# A minibinder against cobalamin adenosyltransferase

The binder covered a patch of bacterial cobalamin adenosyltransferase where helices and loops meet, presenting aromatic and aliphatic side chains flanked by aspartates.

Target sequence: MVTLADARRVIAAAEQKAGEIGQPMNIAVADAGGNLVAHVRMDGAWMGSVDISIKKAWTSRAFDIATKDLAPLSQPGKDFFGIHASNDGRVMIFAGGIPLKRDGQVVGAIGVSGGSGKQDHEVAEAGAKAF

Starting binder: SNPAERAALQYFINLLEQNGIDTSALDAANPDGLKDFLRALLEESPEKYELAKELASQAARKYVAQGASVSSLRMLIYIHQAFKKVDEEFEARQ

Modelled complex:
Amino acid sequence: MVTLADARRVIAAAEQKAGEIGQPMNIAVADAGGNLVAHVRMDGAWMGSVDISIKKAWTSRAFDIATKDLAPLSQPGKDFFGIHASNDGRVMIFAGGIPLKRDGQVVGAIGVSGGSGKQDHEVAEAGAKAF
Amino acid sequence: SNPAERAALQYFINLLEQNGIDTSALDAANPDGLKDFLRALLEESPEKYELAKELASQAARKYVAQGASVSSLRMLIYIHQAFKKVDEEFEARQ
Repeated sequence: MVTLADARRVIAAAEQKAGEIGQPMNIAVADAGGNLVAHVRMDGAWMGSVDISIKKAWTSRAFDIATKDLAPLSQPGKDFFGIHASNDGRVMIFAGGIPLKRDGQVVGAIGVSGGSGKQDHEVAEAGAKAF
Repeated sequence: SNPAERAALQYFINLLEQNGIDTSALDAANPDGLKDFLRALLEESPEKYELAKELASQAARKYVAQGASVSSLRMLIYIHQAFKKVDEEFEARQ
């Protein structure tokens, strides 16, 4: 189970990484049900990335895959093209979402948005490692 | 097990059977056995393994096009990831 204490620890690590790379971020943590546990918007992070960070966490938990890995499956001509339109547009098909695992099981996810796909994933990865 | 996930895996199993692939080692209620099945299939017949992959692609495209549920789509992604994992293992042995 992802607790608030877990979420705060994950977010703190992600914020530290975002600070190190100089890119303010929105960072969200969702539980096993895909429900938001905590979210921070770093000063200077884009307002539009609030919703996107939350949806990246949801997407990553909903399909038990990093959104970076879902992206190439979802491009025009690929088998999962169109998945981005499902679930009322909640499916985010670009980097920044990573499942949170405990004892080999996915129990939640982190979602990060505000920079490039590479930056979003790096920040999410730093957060996920702190879980 | 989730009924939608079970139905999606059963749909894939039915496609395999309809195309001459023996699925007696698969159980739609127990997806954990999928990777072992695929490993054995690849060892036995690379041609049937590639056919199975093509059928998984067909299933995924159908389910996305029909607006299938989160649970159904998660299972099709799980199947895709199982093939990817088995492919990676095979490549590592080369």

All structures and changes in binding were computed, and none was confirmed by measurement. The 94-residue binder met the target through its third helix (interface positions 57 to 64) and fourth (70 onward). In each round, a script made swaps in the incumbent, the best binder so far.

## Round 1

Arg61→Glu, Arg74→Tyr and Ile77→Val came together. The arginines had formed salt bridges with target Asp79 and Asp64, respectively, while Ile77 touched target Phe63 and Phe80.

The variant ranked far lower and could not be placed reliably. Losing both bridges while trimming a hydrophobic side chain may have been too much.

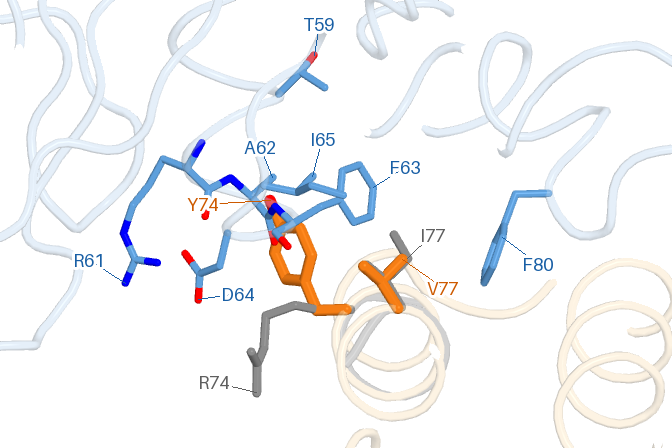
Ile77→Val and Arg74→Tyr, overlaid on the incumbent's pose near target Phe63, Asp64 and Phe80, with old side chains gray, new ones orange and target residues blue. Only one of the repeated predictions is pictured each time, with dashes for its possible hydrogen bonds; the text goes by what most predictions agree on, which may be fewer bonds.

## Round 2

Arg74→Gln alone replaced the residue that lay against target Phe63 and paired with target Asp64.

Predicted binding was worse. Glutamine kept the ring contact but offered Asp64 only a hydrogen bond, and binder Val70 lost touch with Phe63. The positive charge probably mattered.

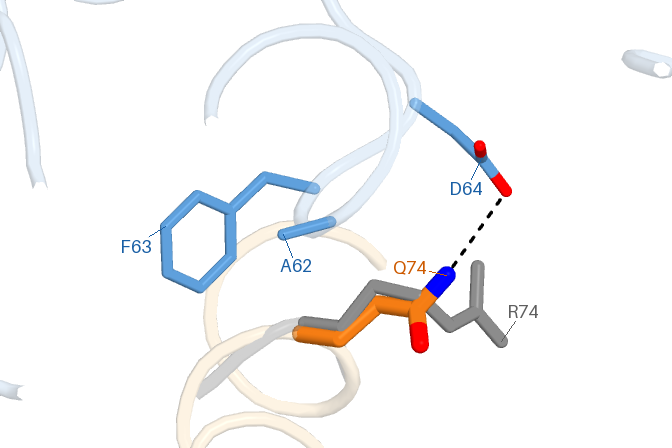
Arg74→Gln beside target Ala62, Phe63 and Asp64.

## Round 3

The swaps were Val64→Leu, Leu73→Phe, Leu76→Ile and His80→Thr. Val64 had touched target Phe80 and Gly82; Leu73, target Phe63 and Ile83; Leu76, target Phe80; and His80, target Leu73.

This design ranked far lower, with no dependable binding geometry. Larger side chains at 64 and 73 may have crowded the target's rings.

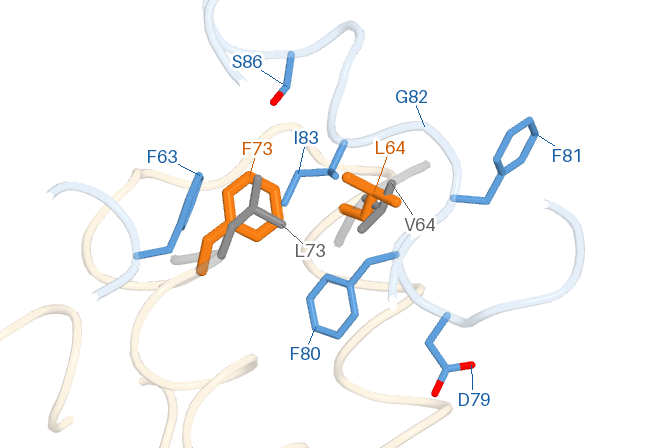
Val64→Leu and Leu73→Phe around target Phe63, Phe80 and Ile83.

## Round 4

Ser57→Ala, Leu73→His and Arg74→Tyr altered, in turn, a hydrogen bond to target Asp79, contacts with target Phe63 and Ile83, and the bridge to target Asp64.

Binding was predicted to be much worse, and the pose was uncertain. Weakening polar anchors while putting histidine into a greasy site could explain this.

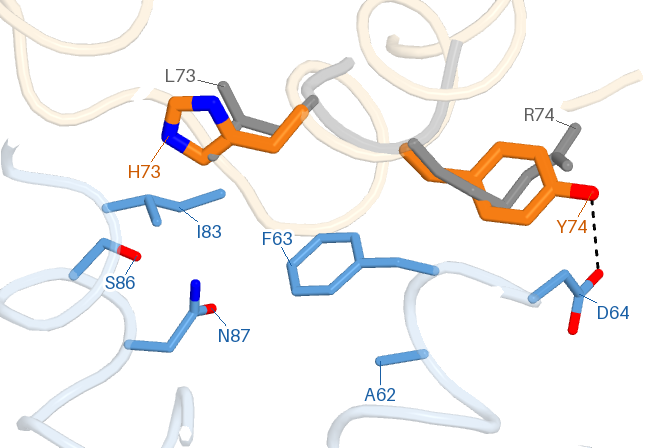
Arg74→Tyr and Leu73→His near target Phe63, Asp64 and Ile83.

## Round 5

Arg61→Glu accompanied Leu73→Ile, His80→Val and Gln81→Met. Arg61 had bonded to target Asp79 and the Gly77 backbone, and Leu73 had touched target Phe63 and Ile83. His80 and Gln81 had met target Leu73 and Ile65, respectively.

The combination ranked higher and became the incumbent. Ile73 and Val80 both reached target Phe80, Ile73 retained Phe63, and Met81 lay against target Ile65. Binder Lys84 picked up target Leu73, and binder Arg74 gained a hydrogen bond to the target's Ala62 backbone, though it neared the like-charged target Arg61. Improved hydrophobic packing plausibly outweighed placing Glu61 beside the negative Asp79.

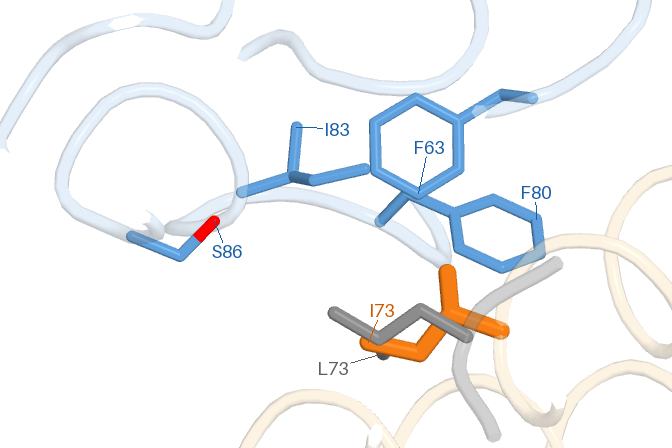
Leu73→Ile among target Phe63, Phe80 and Ile83.

## Round 6

Next came Val70→Tyr, Val80→Lys and Met81→Phe. Val70 had rested against target Ala62 and Phe63, Val80 against target Phe80, and Met81 against target Ile65.

The ranking fell sharply, and no trustworthy complex emerged. Added bulk, or a charge beside Phe80, may have disrupted the packing.

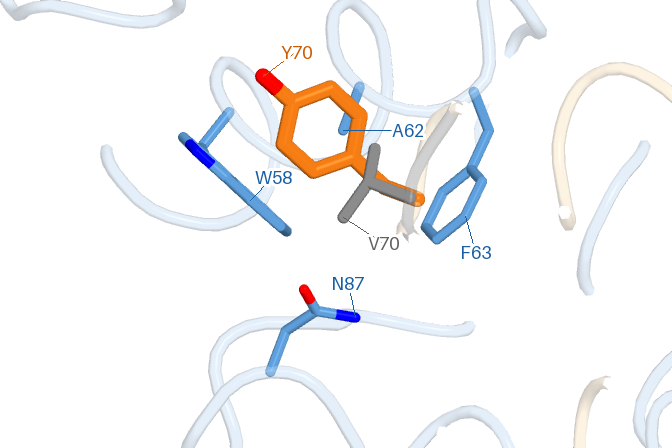
Val70→Tyr near target Trp58, Ala62 and Phe63.

## Round 7

Val70→Pro, Val80→Ile and Lys84→Tyr changed the residues touching target Ala62 and Phe63, Phe80, and Leu73, respectively.

Predicted to bind far worse, the variant lacked a convincing pose. Proline cannot donate a backbone hydrogen bond and may have disturbed the fourth helix, but its effect was not isolated.

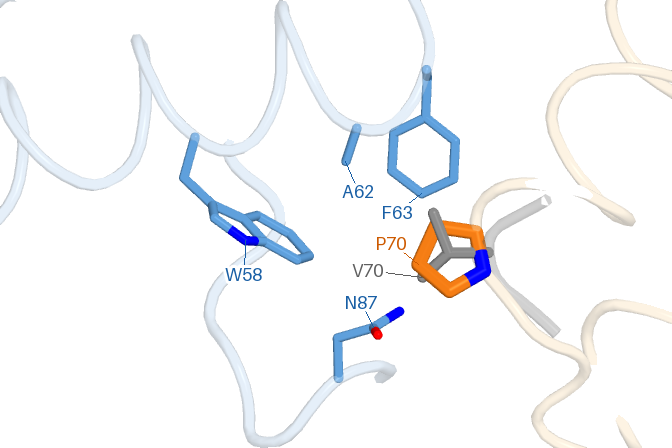
Val70→Pro beside target Trp58, Ala62 and Phe63.

## Round 8

Ser57→Glu, Val64→Tyr and Ile77→Met were combined. Ser57 had hydrogen-bonded to target Asp79, Val64 had met target Phe80 and Gly82, and Ile77 had spanned target Phe63, Ile65 and Phe80.

The design ranked far lower, its placement unresolved. Glutamate could have repelled Asp79, and tyrosine may have been too large beside Gly82.

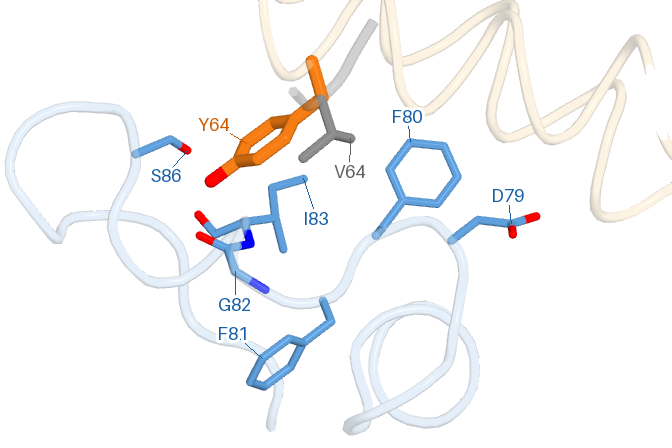
Val64→Tyr near target Asp79, Phe80 and Gly82.

## Round 9

Val70→Tyr was made alone, at the contact with target Ala62 and Phe63.

It was predicted to bind worse. Tyrosine touched the same residues, so the contacts did not explain the decline; compact valine may simply have fitted better.

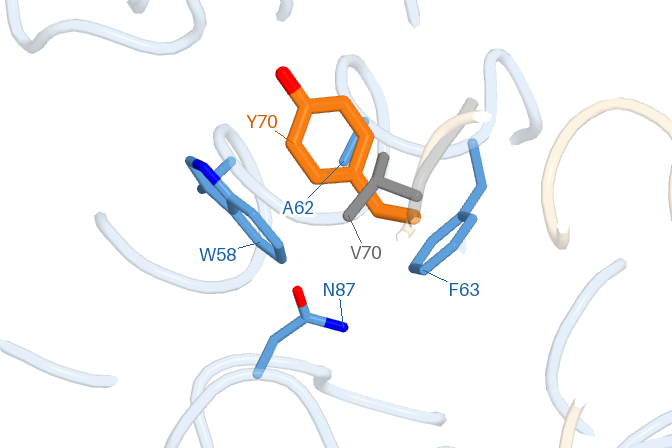
Val70→Tyr with target Ala62 and Phe63.

## Round 10

The fourth helix received Val70→Leu, Arg74→Val, Leu76→Trp and Ile77→Leu. The old residues had together covered target Ala62, Phe63, Ile65 and Phe80, with Arg74 bridging to target Asp64.

The result ranked far lower and gave no reliable arrangement. Valine could not replace arginine's polar bonds, and tryptophan may have crowded Phe80.

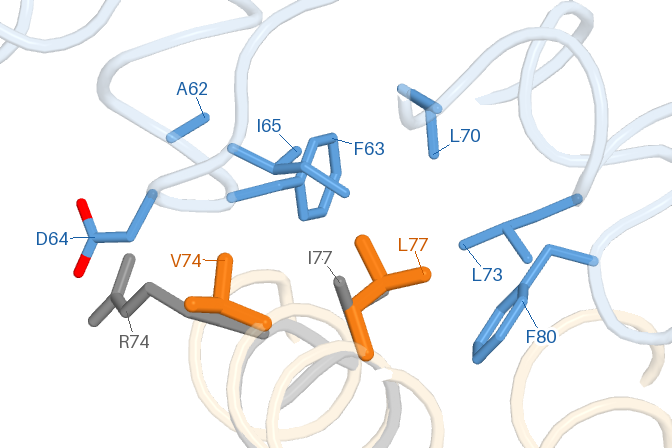
Ile77→Leu and Arg74→Val, overlaid on the incumbent's pose near target Phe63, Asp64 and Phe80.

## Round 11

Arg74→Phe, Leu76→Phe and Lys84→His replaced the partners of target Asp64, Phe80 and Leu73, respectively.

Modelled binding was much worse, with no clear pose. Losing the Asp64 bridge likely contributed, as round 2 suggested, though the other rings may also have fitted poorly.

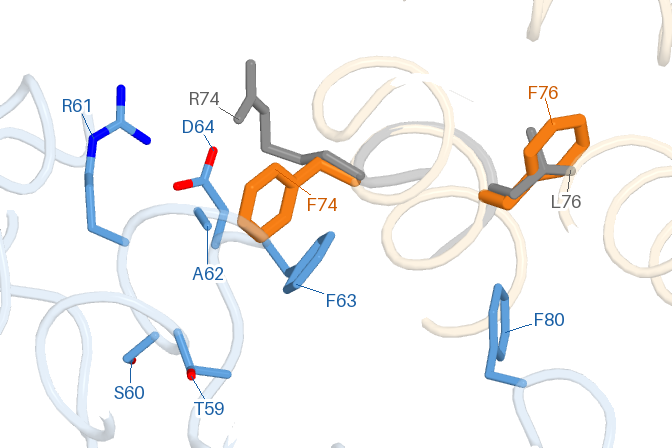
Arg74→Phe and Leu76→Phe, overlaid on the incumbent's pose near target Phe63, Asp64 and Phe80.

## Round 12

Val70→Met, Ile73→Asp and Ile77→Met changed side chains that all touched target Phe63, the isoleucines also meeting target Phe80.

This variant ranked far lower, and its docking was uncertain. Burying aspartate against aromatic rings was a likely cost, although the methionines could have shared the blame.

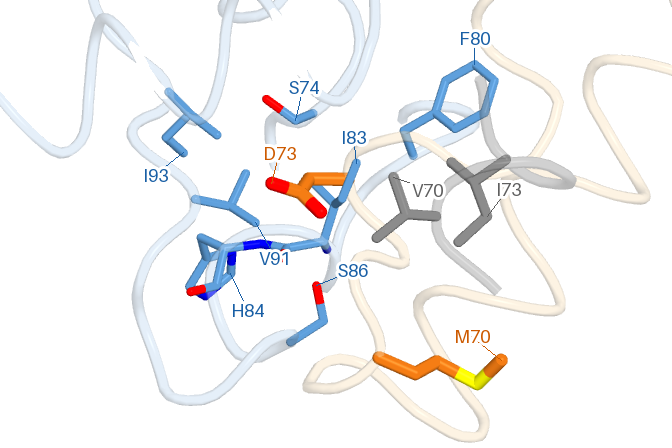
Val70→Met and Ile73→Asp, overlaid on the incumbent's pose, with target Phe80, Ile83 and Ser86.

## Round 13

Ser57→Lys and Val64→Lys joined Val70→Leu and Val80→Ile. Ser57 had bonded to target Asp79, Val64 and Val80 had flanked target Phe80, and Val70 had met target Ala62 and Phe63.

Binding was predicted to be far worse, without a credible pose. Every swap added size, which a snug interface may not have tolerated.

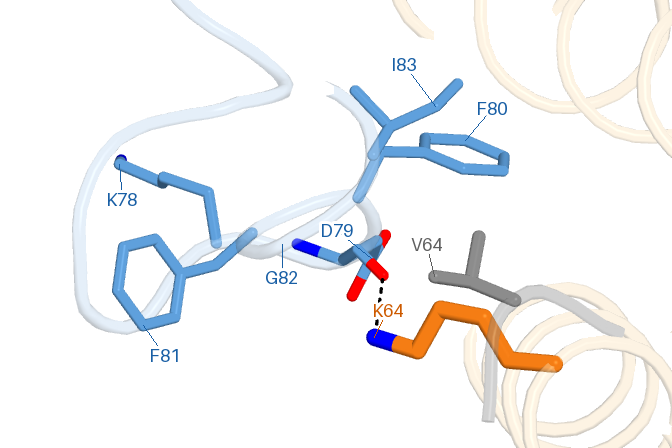
Val64→Lys near target Asp79, Phe80 and Gly82.

## Round 14

Met81→Phe alone changed the side chain resting against target Ile65.

The design ranked far lower. Phenylalanine kept that contact and also reached target Asp69. A rigid ring beside a carboxylate may have suited this site less than flexible methionine did.

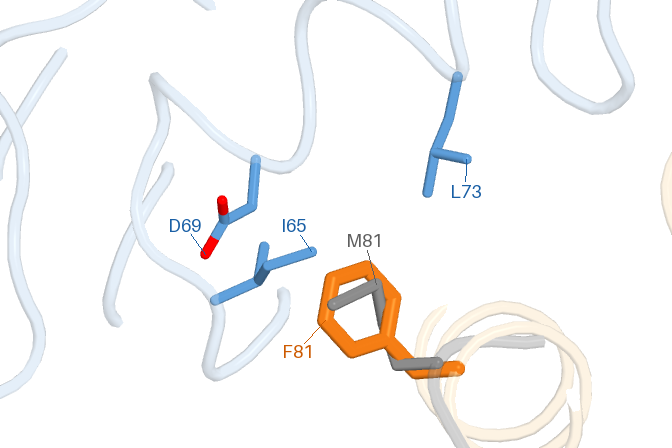
Met81→Phe near target Ile65, Asp69 and Leu73.

## Round 15

Glu61→Arg restored the starting residue where glutamate had sat against the like-charged target Asp79.

Predicted to bind better, this became the incumbent. Arginine regained its salt bridge to Asp79 and hydrogen bond to the target's Gly77 backbone. The gain in round 5 therefore probably came from the other three swaps as a group, despite Glu61.

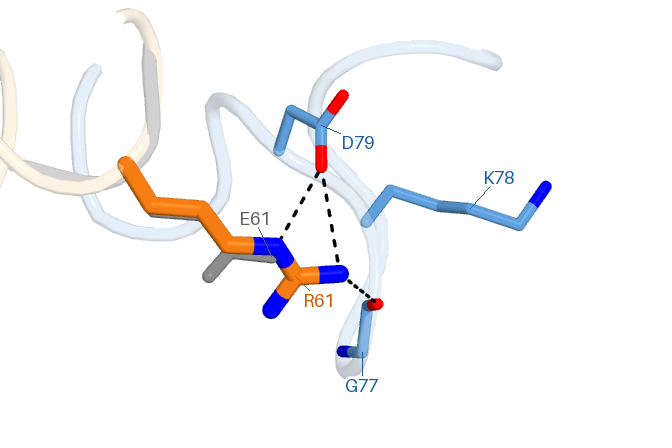
Glu61→Arg beside target Gly77, Lys78 and Asp79.

## Round 16

Arg61→Lys came with Tyr63→Phe and Tyr78→Arg. Arg61 had bonded to target Gly77 and Asp79, whereas neither tyrosine touched the target consistently.

The variant ranked higher and took over as incumbent. Lys61 lay against Asp79 without arginine's salt bridge or hydrogen bond, and binder Ala60 also reached Asp79. Binder Phe63 and Arg78 made no lasting target contact. These contacts did not clearly explain the gain, and no single swap could be credited.

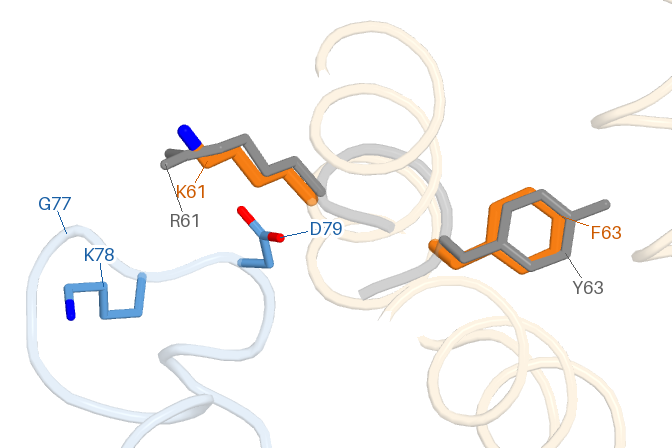
Arg61→Lys and Tyr63→Phe, shown with target Gly77, Lys78 and Asp79.

## The final design

The round 16 design was best overall, ranking far above the start with a confidently predicted interface. It carried Arg61→Lys, Tyr63→Phe, Leu73→Ile, Tyr78→Arg, His80→Val and Gln81→Met.

Final binder: SNPAERAALQYFINLLEQNGIDTSALDAANPDGLKDFLRALLEESPEKYELAKELASQAAKKFVAQGASVSSIRMLIRIVMAFKKVDEEFEARQ

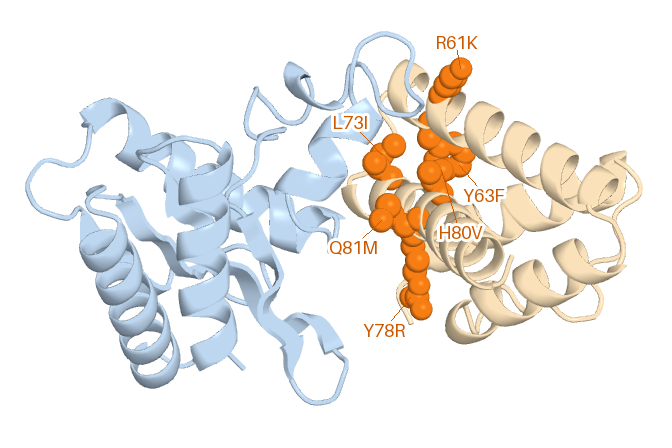
The final complex, with the target pale blue, the binder pale orange and side chains that differ from the start as orange spheres.

## What this target wants

The predictions favored modest aliphatic side chains around target Phe63 and Phe80, supplied by binder Ala60, Val64, Val70, Ile73, Leu76, Ile77 and Val80. Beside them, binder Met81 covered target Ile65 and, with Lys84, target Leu73. At the acidic edges, they favored binder Arg74 opposite target Asp64, and binder Ser57 with a basic residue at 61 near target Asp79.

Single swaps argued against glutamine at binder position 74, glutamate at 61, tyrosine at 70 and phenylalanine at 81. Other bulky or charged replacements around the target's rings also fared poorly, but only in combination, so their individual costs remained uncertain.